A tryptophan lies on one strand of this binding site, in a surface that mixes acidic, polar and nonpolar side chains. The target is a DUF2283 domain-containing protein from Cyanophyceae, possibly just one domain of it, and the binder is an 89-residue minibinder.

Target: MDNLKIYHDQQAKTLTIWFDDPQKEFLVDEVEENLSLIKDQQGNIIGIERLNYLGTKLDASKVEFVDF

Starting binder: SLPPEARRLIQEAAERAAQTDDPDEIERIFAELLAELERRGFKVFRHEFALAVRQAPAYQNNPRLQEVIDELIRRIRFNSKGGKARILQ

Backbone model:
Amino acid sequence: MDNLKIYHDQQAKTLTIWFDDPQKEFLVDEVEENLSLIKDQQGNIIGIERLNYLGTKLDASKVEFVDF
Amino acid sequence: SLPPEARRLIQEAAERAAQTDDPDEIERIFAELLAELERRGFKVFRHEFALAVRQAPAYQNNPRLQEVIDELIRRIRFNSKGGKARILQ
Repeated sequence: MDNLKIYHDQQAKTLTIWFDDPQKEFLVDEVEENLSLIKDQQGNIIGIERLNYLGTKLDASKVEFVDF
Repeated sequence: SLPPEARRLIQEAAERAAQTDDPDEIERIFAELLAELERRGFKVFRHEFALAVRQAPAYQNNPRLQEVIDELIRRIRFNSKGGKARILQ
């Protein structure tokens, strides 16, 4: 997958960030009450999911890219 | 992509939920829906589920139901290991 995907549901207050193809999902590891790690079959983290996310509506202007 | 049958099941659950004022019954209806989706082998991502529910006329025409359902959607744990999504308190 070439693009970072951010799925923000402002009504339900959920935020999912995909680092790879969602179809590769093998395991969702609930590490905290409102935080899950989404993993493929090799154990690589391919996404994160925050529940009860209270952030405002996201758009490109709210994403800062910093290259070190 | 969401299969038409999974979409139909989700939208039928929203219609049933619109016929009651009891949040506990609404939660039970959605718990039954999640179990049925799993039994039929449908893998449904959170965003697909939310979009399908919100396209139901029963959801769109009922602001109180919208509030209850959006709160339920936030509490659903879509977990593919073990195959079962569940609603948390």

Nothing here is measured: the structures are modelled, and every effect on binding is a judgment drawn from a model's rating of the interface. Each variant is built on and compared with the parent, the best design so far. Substitutions are always in the binder, and the residues they contact are the target's.

## Variant 1: positions 46 and 54

R46 packs against T14 and E49 and forms a salt bridge with E49, while R54 pairs with D9 and rests on Q11. What follows from R to K at position 46 with R to Y at position 54?

Prediction: Computed binding goes down, and no reliable pose emerges. Lysine keeps the charge with less reach and tyrosine loses it, so either could be responsible.

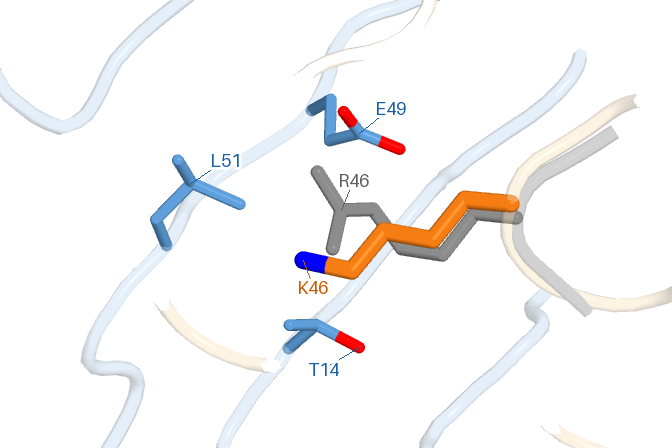
R to K at position 46, overlaid on the parent's pose near T14, E49 and L51, with the old side chain gray, the new one orange and target residues blue. The close-ups each come from a single predicted structure, whose polar contacts are dashed; a bond that most other predictions lack is treated as absent in the text.

## Variant 2: position 46

How does R to Q at position 46, the partner of T14 and E49, fare alone?

Prediction: The variant is inferior by the score and cannot be placed with confidence. Glutamine is polar but neutral, so the lost salt bridge is a likely cause.

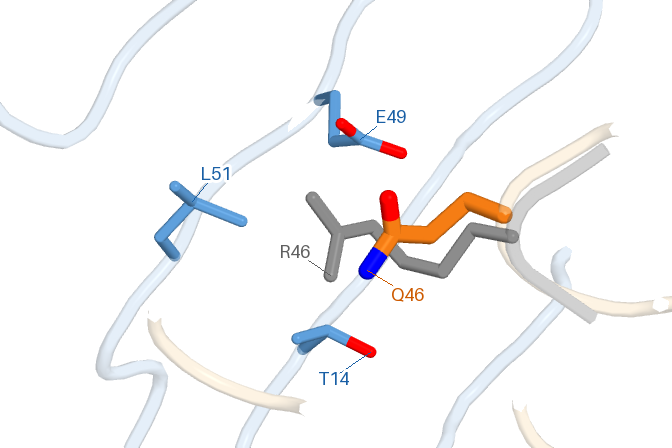
R to Q at position 46, overlaid on the parent's pose near T14, E49 and L51.

## Variant 3: positions 77 and 79

R77 lies against E30 and L51 and hydrogen-bonds to the E33 backbone, while N79 only grazes V28. What about R to H at position 77 with N to D at position 79?

Prediction: A weaker binder is expected, with an uncertain pose. Both substitutions make the loop less positive, which may suit this acidic surface poorly.

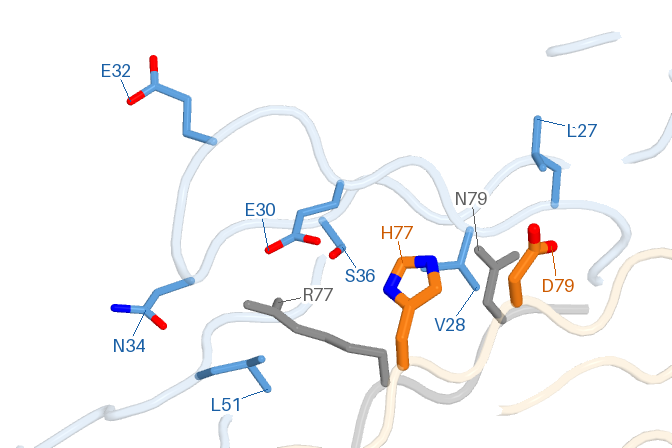
R to H at position 77 and N to D at position 79, near V28, E30 and L51.

## Variant 4: positions 70 and 82

D70 packs against Q11 and hydrogen-bonds to it, and G82 has no lasting contact. What do D to N at position 70 and G to D at position 82 do?

Prediction: The calculation favors this variant, which becomes the parent. N70 keeps the Q11 contacts and D82 stays clear of the target. Binder K43 gains a hydrogen bond to the F26 backbone, while binder F45 leaves P22 and binder R74 leaves A12. Removing a negative charge in the vicinity of D9 may help, but neither substitution is tested alone.

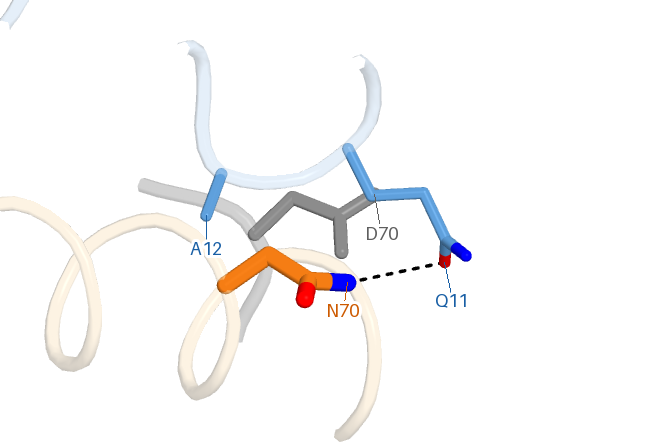
D to N at position 70, beside Q11 and A12.

## Variant 5: positions 46 and 74

R46 holds E49, and R74 now rests on N52 and hydrogen-bonds to it. What happens with R to L at position 46 and R to Q at position 74?

Prediction: Computed binding falls sharply, leaving no dependable pose. Leucine cannot pair with E49, a probable cost, though position 74 may contribute.

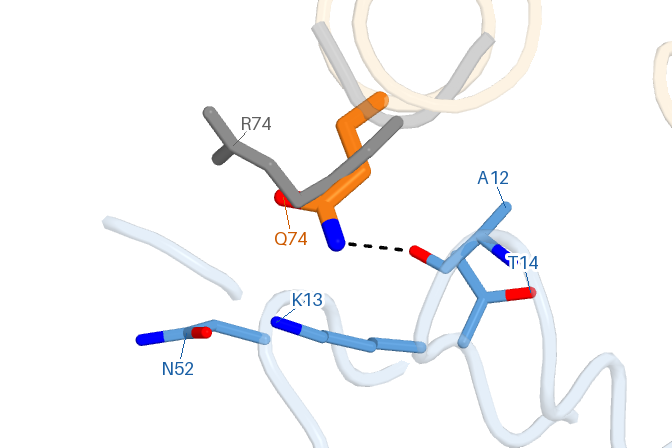
R to Q at position 74, near A12, K13 and N52.

## Variant 6: positions 46 and 70

With R46 bridging to E49 and N70 bonded to Q11, what is the effect of R to Y at position 46 and N to Q at position 70?

Prediction: The pair is strongly disfavored by the calculation, and its placement is unclear. Tyrosine removes the charge, and the longer glutamine may overshoot Q11.

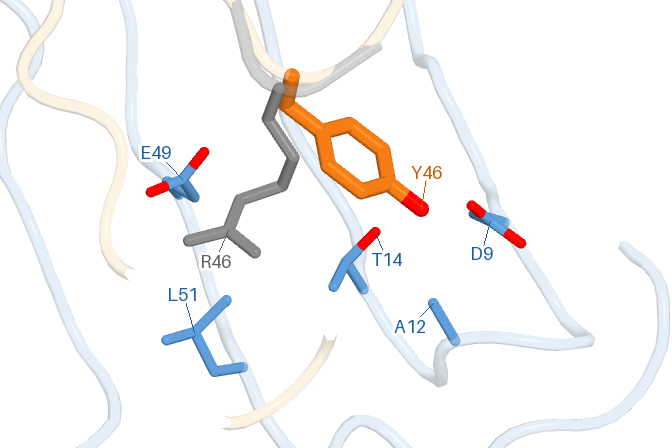
R to Y at position 46, overlaid on the parent's pose near T14, E49 and L51.

## Variant 7: position 45

F45 sits in a loop against Q23 and E25. How does F to Y at position 45 compare?

Prediction: The substitution is predicted to impair binding. Y45 keeps Q23 but loses E25, although binder R74 regains A12. The added hydroxyl may fit this spot poorly.

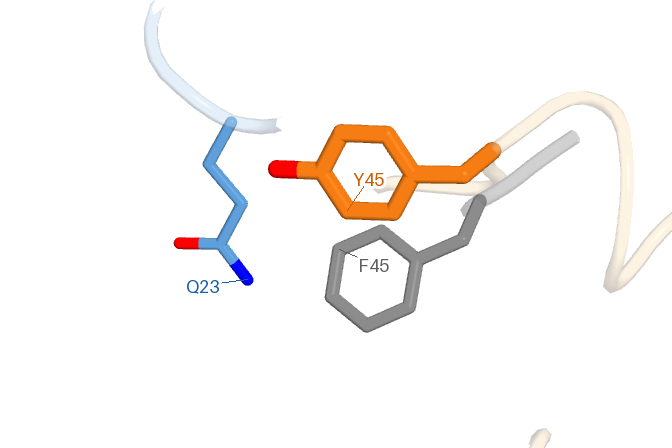
F to Y at position 45, beside Q23, with the old binder overlaid on the new pose.

## Variant 8: positions 48 and 70

E48 just brushes Q23, and N70 hydrogen-bonds to Q11. What comes of E to T at position 48 with N to T at position 70?

Prediction: A much weaker binder is expected, and the model settles on no pose. Threonine may be too short to reach Q11, and its branched side chain is unfavorable in helices, where both positions lie.

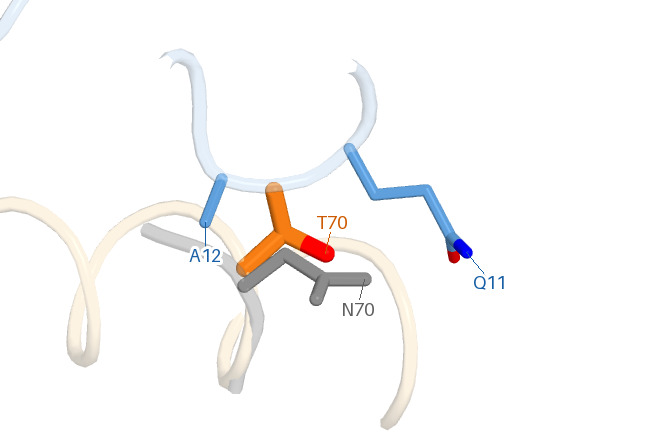
N to T at position 70, overlaid on the parent's pose near Q11 and A12.

## Variant 9: position 46

R46 has the same T14 and E49 contacts as at the start. What does R to Q at position 46 do in the present parent?

Prediction: It is far inferior by the score, again without a trustworthy pose. Seeing a loss in both backgrounds supports a need for arginine opposite E49.

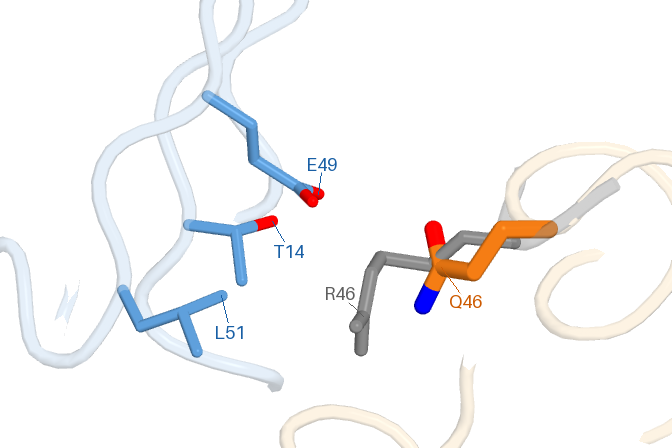
R to Q at position 46, near T14, E49 and L51.

## Variant 10: position 79

N79 now hydrogen-bonds to E25, and its backbone bonds to that of V28. What about N to W at position 79?

Prediction: Computed binding drops, and the pose is unresolved. The bulky ring probably cannot reproduce the E25 bond and may push the backbones apart.

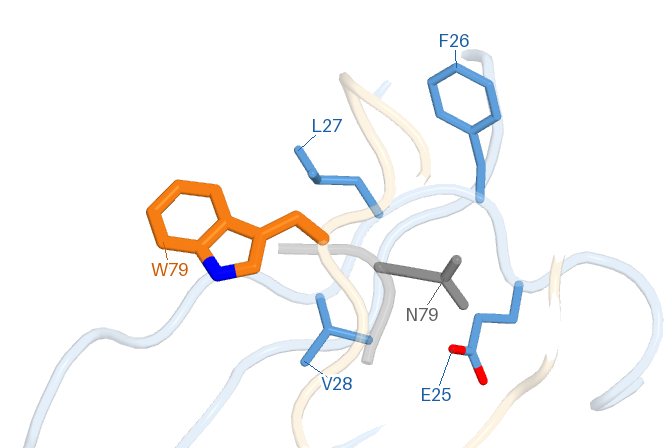
N to W at position 79, overlaid on the parent's pose near E25, F26, L27 and V28.

## Variant 11: position 74

R74 packs and hydrogen-bonds with N52. How does R to Q at position 74 fare by itself?

Prediction: The calculation disfavors it. Q74 keeps N52 and adds hydrogen bonds to the A12 and K13 backbones, while binder N79 and K81 reach F26 and L27 respectively. However, binder R46 loses its packing on T14 and E49, and binder K43 its bond to F26. Those losses may outweigh the local gains.

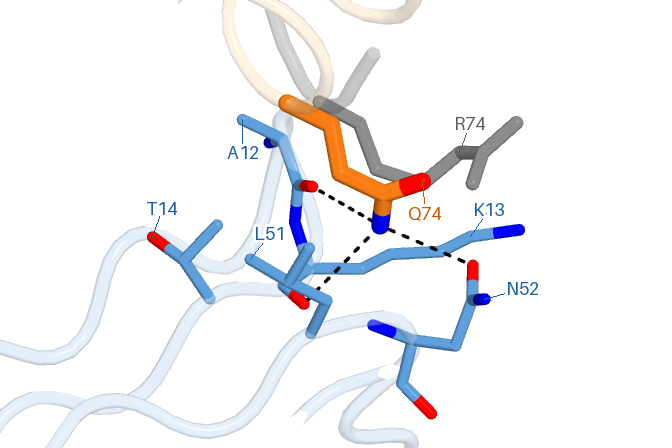
R to Q at position 74, beside A12, K13 and N52.

## Variant 12: positions 14 and 45

Binder A14, in the first helix, has no regular target contact, and F45 touches Q23 and E25. What results from A to V at position 14 with F to L at position 45?

Prediction: The pair is predicted to improve binding greatly and is carried forward as the parent. L45 packs against P22 as well as Q23 and E25, while V14 stays off the interface and binder K43 loses its F26 bond. Leucine may nestle better than a flat ring, but valine could also help through the binder's fold.

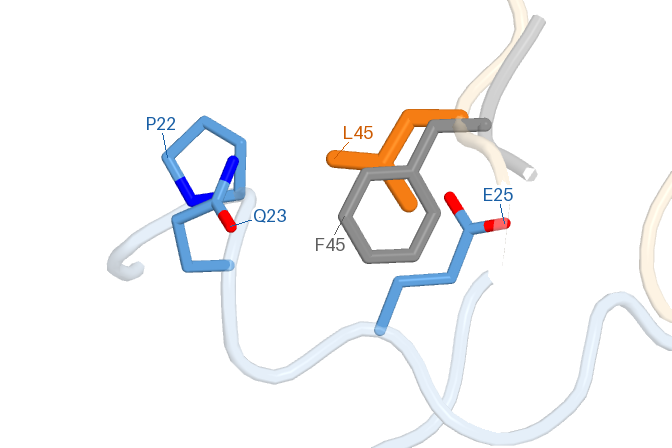
F to L at position 45, against P22, Q23 and E25.

## Variant 13: positions 54 and 78

R54 pairs with D9 and rests on Q11, while F78 scarcely meets V28. What follows from R to N at position 54 and F to H at position 78?

Prediction: Computed binding goes down steeply, with no convincing pose. Short, neutral asparagine cannot replace the D9 salt bridge, which plausibly explains part of the loss.

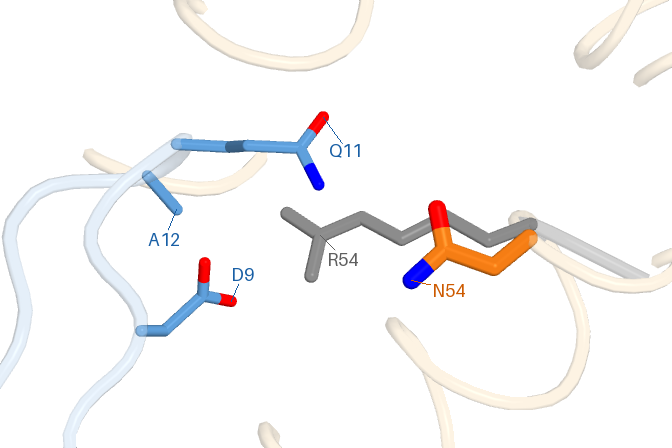
R to N at position 54, overlaid on the parent's pose near D9, Q11 and A12.

## Variant 14: positions 47 and 70

H47 lies against Y7, and N70 bonds to Q11. What do H to W at position 47 and N to E at position 70 bring?

Prediction: The variant is expected to be a far weaker binder. W47 touches both Y7 and P22, but E70 loses the Q11 hydrogen bond and puts its negative charge near D9. Binder R74 gains a bond to the Q11 backbone, while binder L45, R46 and I73 lose packing on P22, E49 and A12 respectively. Charge repulsion and crowding by tryptophan are both plausible causes.

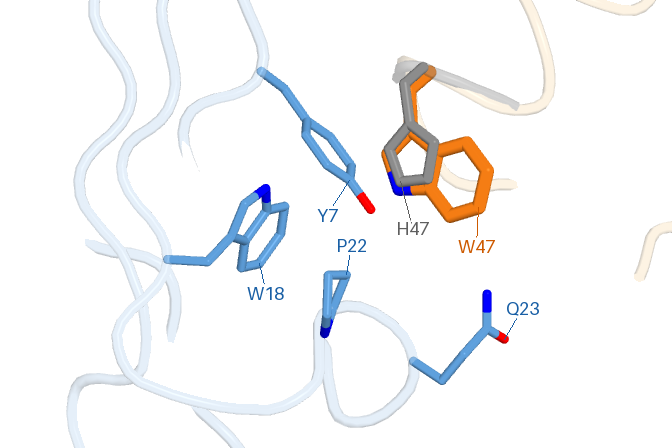
H to W at position 47, near Y7, W18 and P22.

## Variant 15: positions 46 and 77

R46 forms a salt bridge with E49, and R77 now forms one with E30 while touching L51. What about R to K at position 46 with R to E at position 77?

Prediction: This combination is inferior by the score. K46 keeps the salt bridge but not the packing on T14 and E49. E77 gives up E30 and L51 for V28. Charge alone seems not to replace arginine's fit at 46, and the reversed charge at 77 probably hurts too.

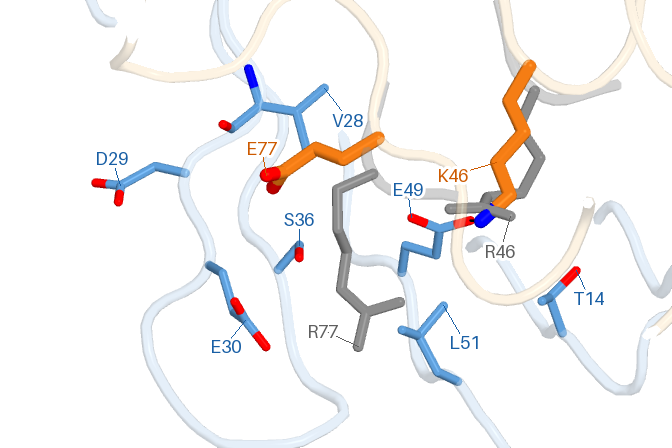
R to E at position 77 and R to K at position 46, near T14, V28, E30, E49 and L51.

## Variant 16: position 68

V68, in the fifth helix, makes no persistent target contact. What does V to I at position 68 do?

Prediction: Computed binding goes up, and this variant becomes the parent. I68 also stays off the target, though binder R74 gains a hydrogen bond to the A12 backbone. Direct contact does not explain the gain, and the extra carbon may adjust how the helix sits.

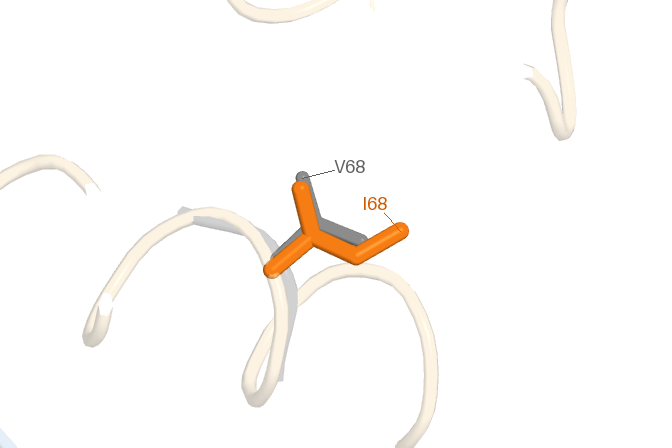
V to I at position 68, with no target residue close enough to draw.

## Variant 17: positions 70 and 88

N70 hydrogen-bonds to Q11, and L88 lightly touches E30. How do N to Y at position 70 and L to H at position 88 fare?

Prediction: They are predicted to impair binding severely, and the pose is uncertain. Tyrosine may be too large beside Q11, though histidine's share is unknown.

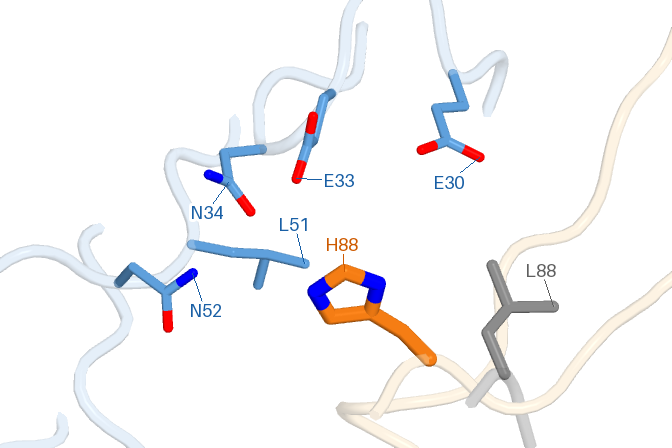
L to H at position 88, near E30, E33 and N34.

## Variant 18: positions 73 and 77

I73 packs against A12, while R77 pairs with E30, hydrogen-bonds to N34 and touches L51. What happens with I to V at position 73 and R to Y at position 77?

Prediction: The calculation strongly disfavors them. V73 keeps A12, and Y77 packs against V28, E30 and L51, hydrogen-bonding to E30. The salt bridge and N34 bond are gone, and binder R46 leaves L51. Binder R74 trades its A12 bond and N52 packing for a hydrogen bond to N52. Tyrosine's extra packing may not repay the lost charge, though valine could also cost something.

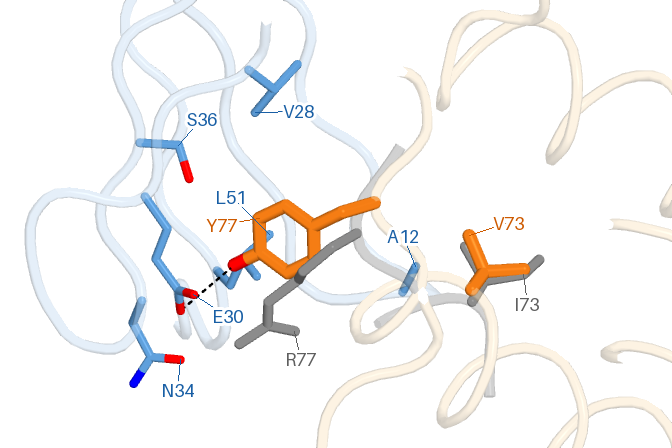
R to Y at position 77 and I to V at position 73, near A12, V28, E30, N34 and L51.

## Variant 19: position 54

R54 bridges to D9 and lies against Q11. What is the effect of R to M at position 54?

Prediction: A much weaker binder is expected, with no reliable pose. Methionine is long and flexible but uncharged, suggesting that the D9 salt bridge matters, as the tyrosine and asparagine variants also imply.

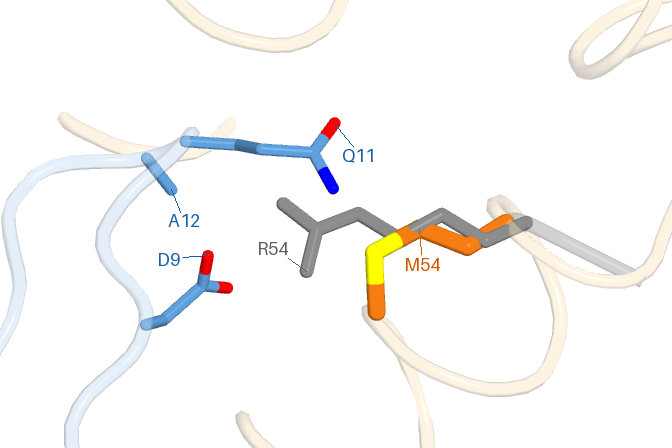
R to M at position 54, overlaid on the parent's pose near D9, Q11 and A12.

## What this target wants from a binder

The best design is variant 16, which carries V14, L45, I68, N70 and D82. It is far superior to the start by the score, and its modelled interface is confident.

Final binder: SLPPEARRLIQEAVERAAQTDDPDEIERIFAELLAELERRGFKVLRHEFALAVRQAPAYQNNPRLQEIINELIRRIRFNSKDGKARILQ

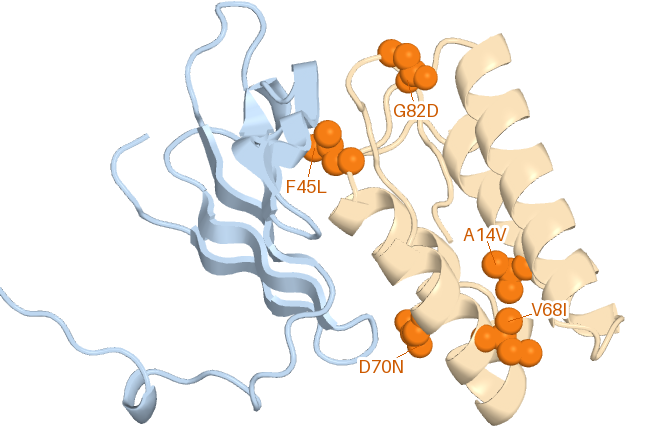
The final complex, with the target pale blue, the binder pale orange and side chains that differ from the start as orange spheres.

The predictions favor arginines facing the target's acids: binder R46 with E49, R54 with D9 and R77 with E30. Single substitutions support the first two, while the evidence at 77 comes only from pairs. Binder R74 is also preferred over glutamine beside A12 and N52, despite lying near the positive K13.

Around these, the calculations favor compact amides, with binder N70 bonding to Q11 and N79 to E25. They also favor leucine at 45 against P22, Q23 and E25, though the gains at 45 and 70 each come with a second substitution. Binder H47 on Y7, I73 on A12, and hydrogen bonds from K43, E48 and Y59 to E25, Q23 and Q11 complete the interface. Away from it, isoleucine is favored over valine at 68.

The predictions argue against neutralizing or reversing those arginines, placing an acid at 70, or putting a bulky ring at 79 or tyrosine at 45. Added local contacts are not enough, since several variants gain them and still lose computed binding.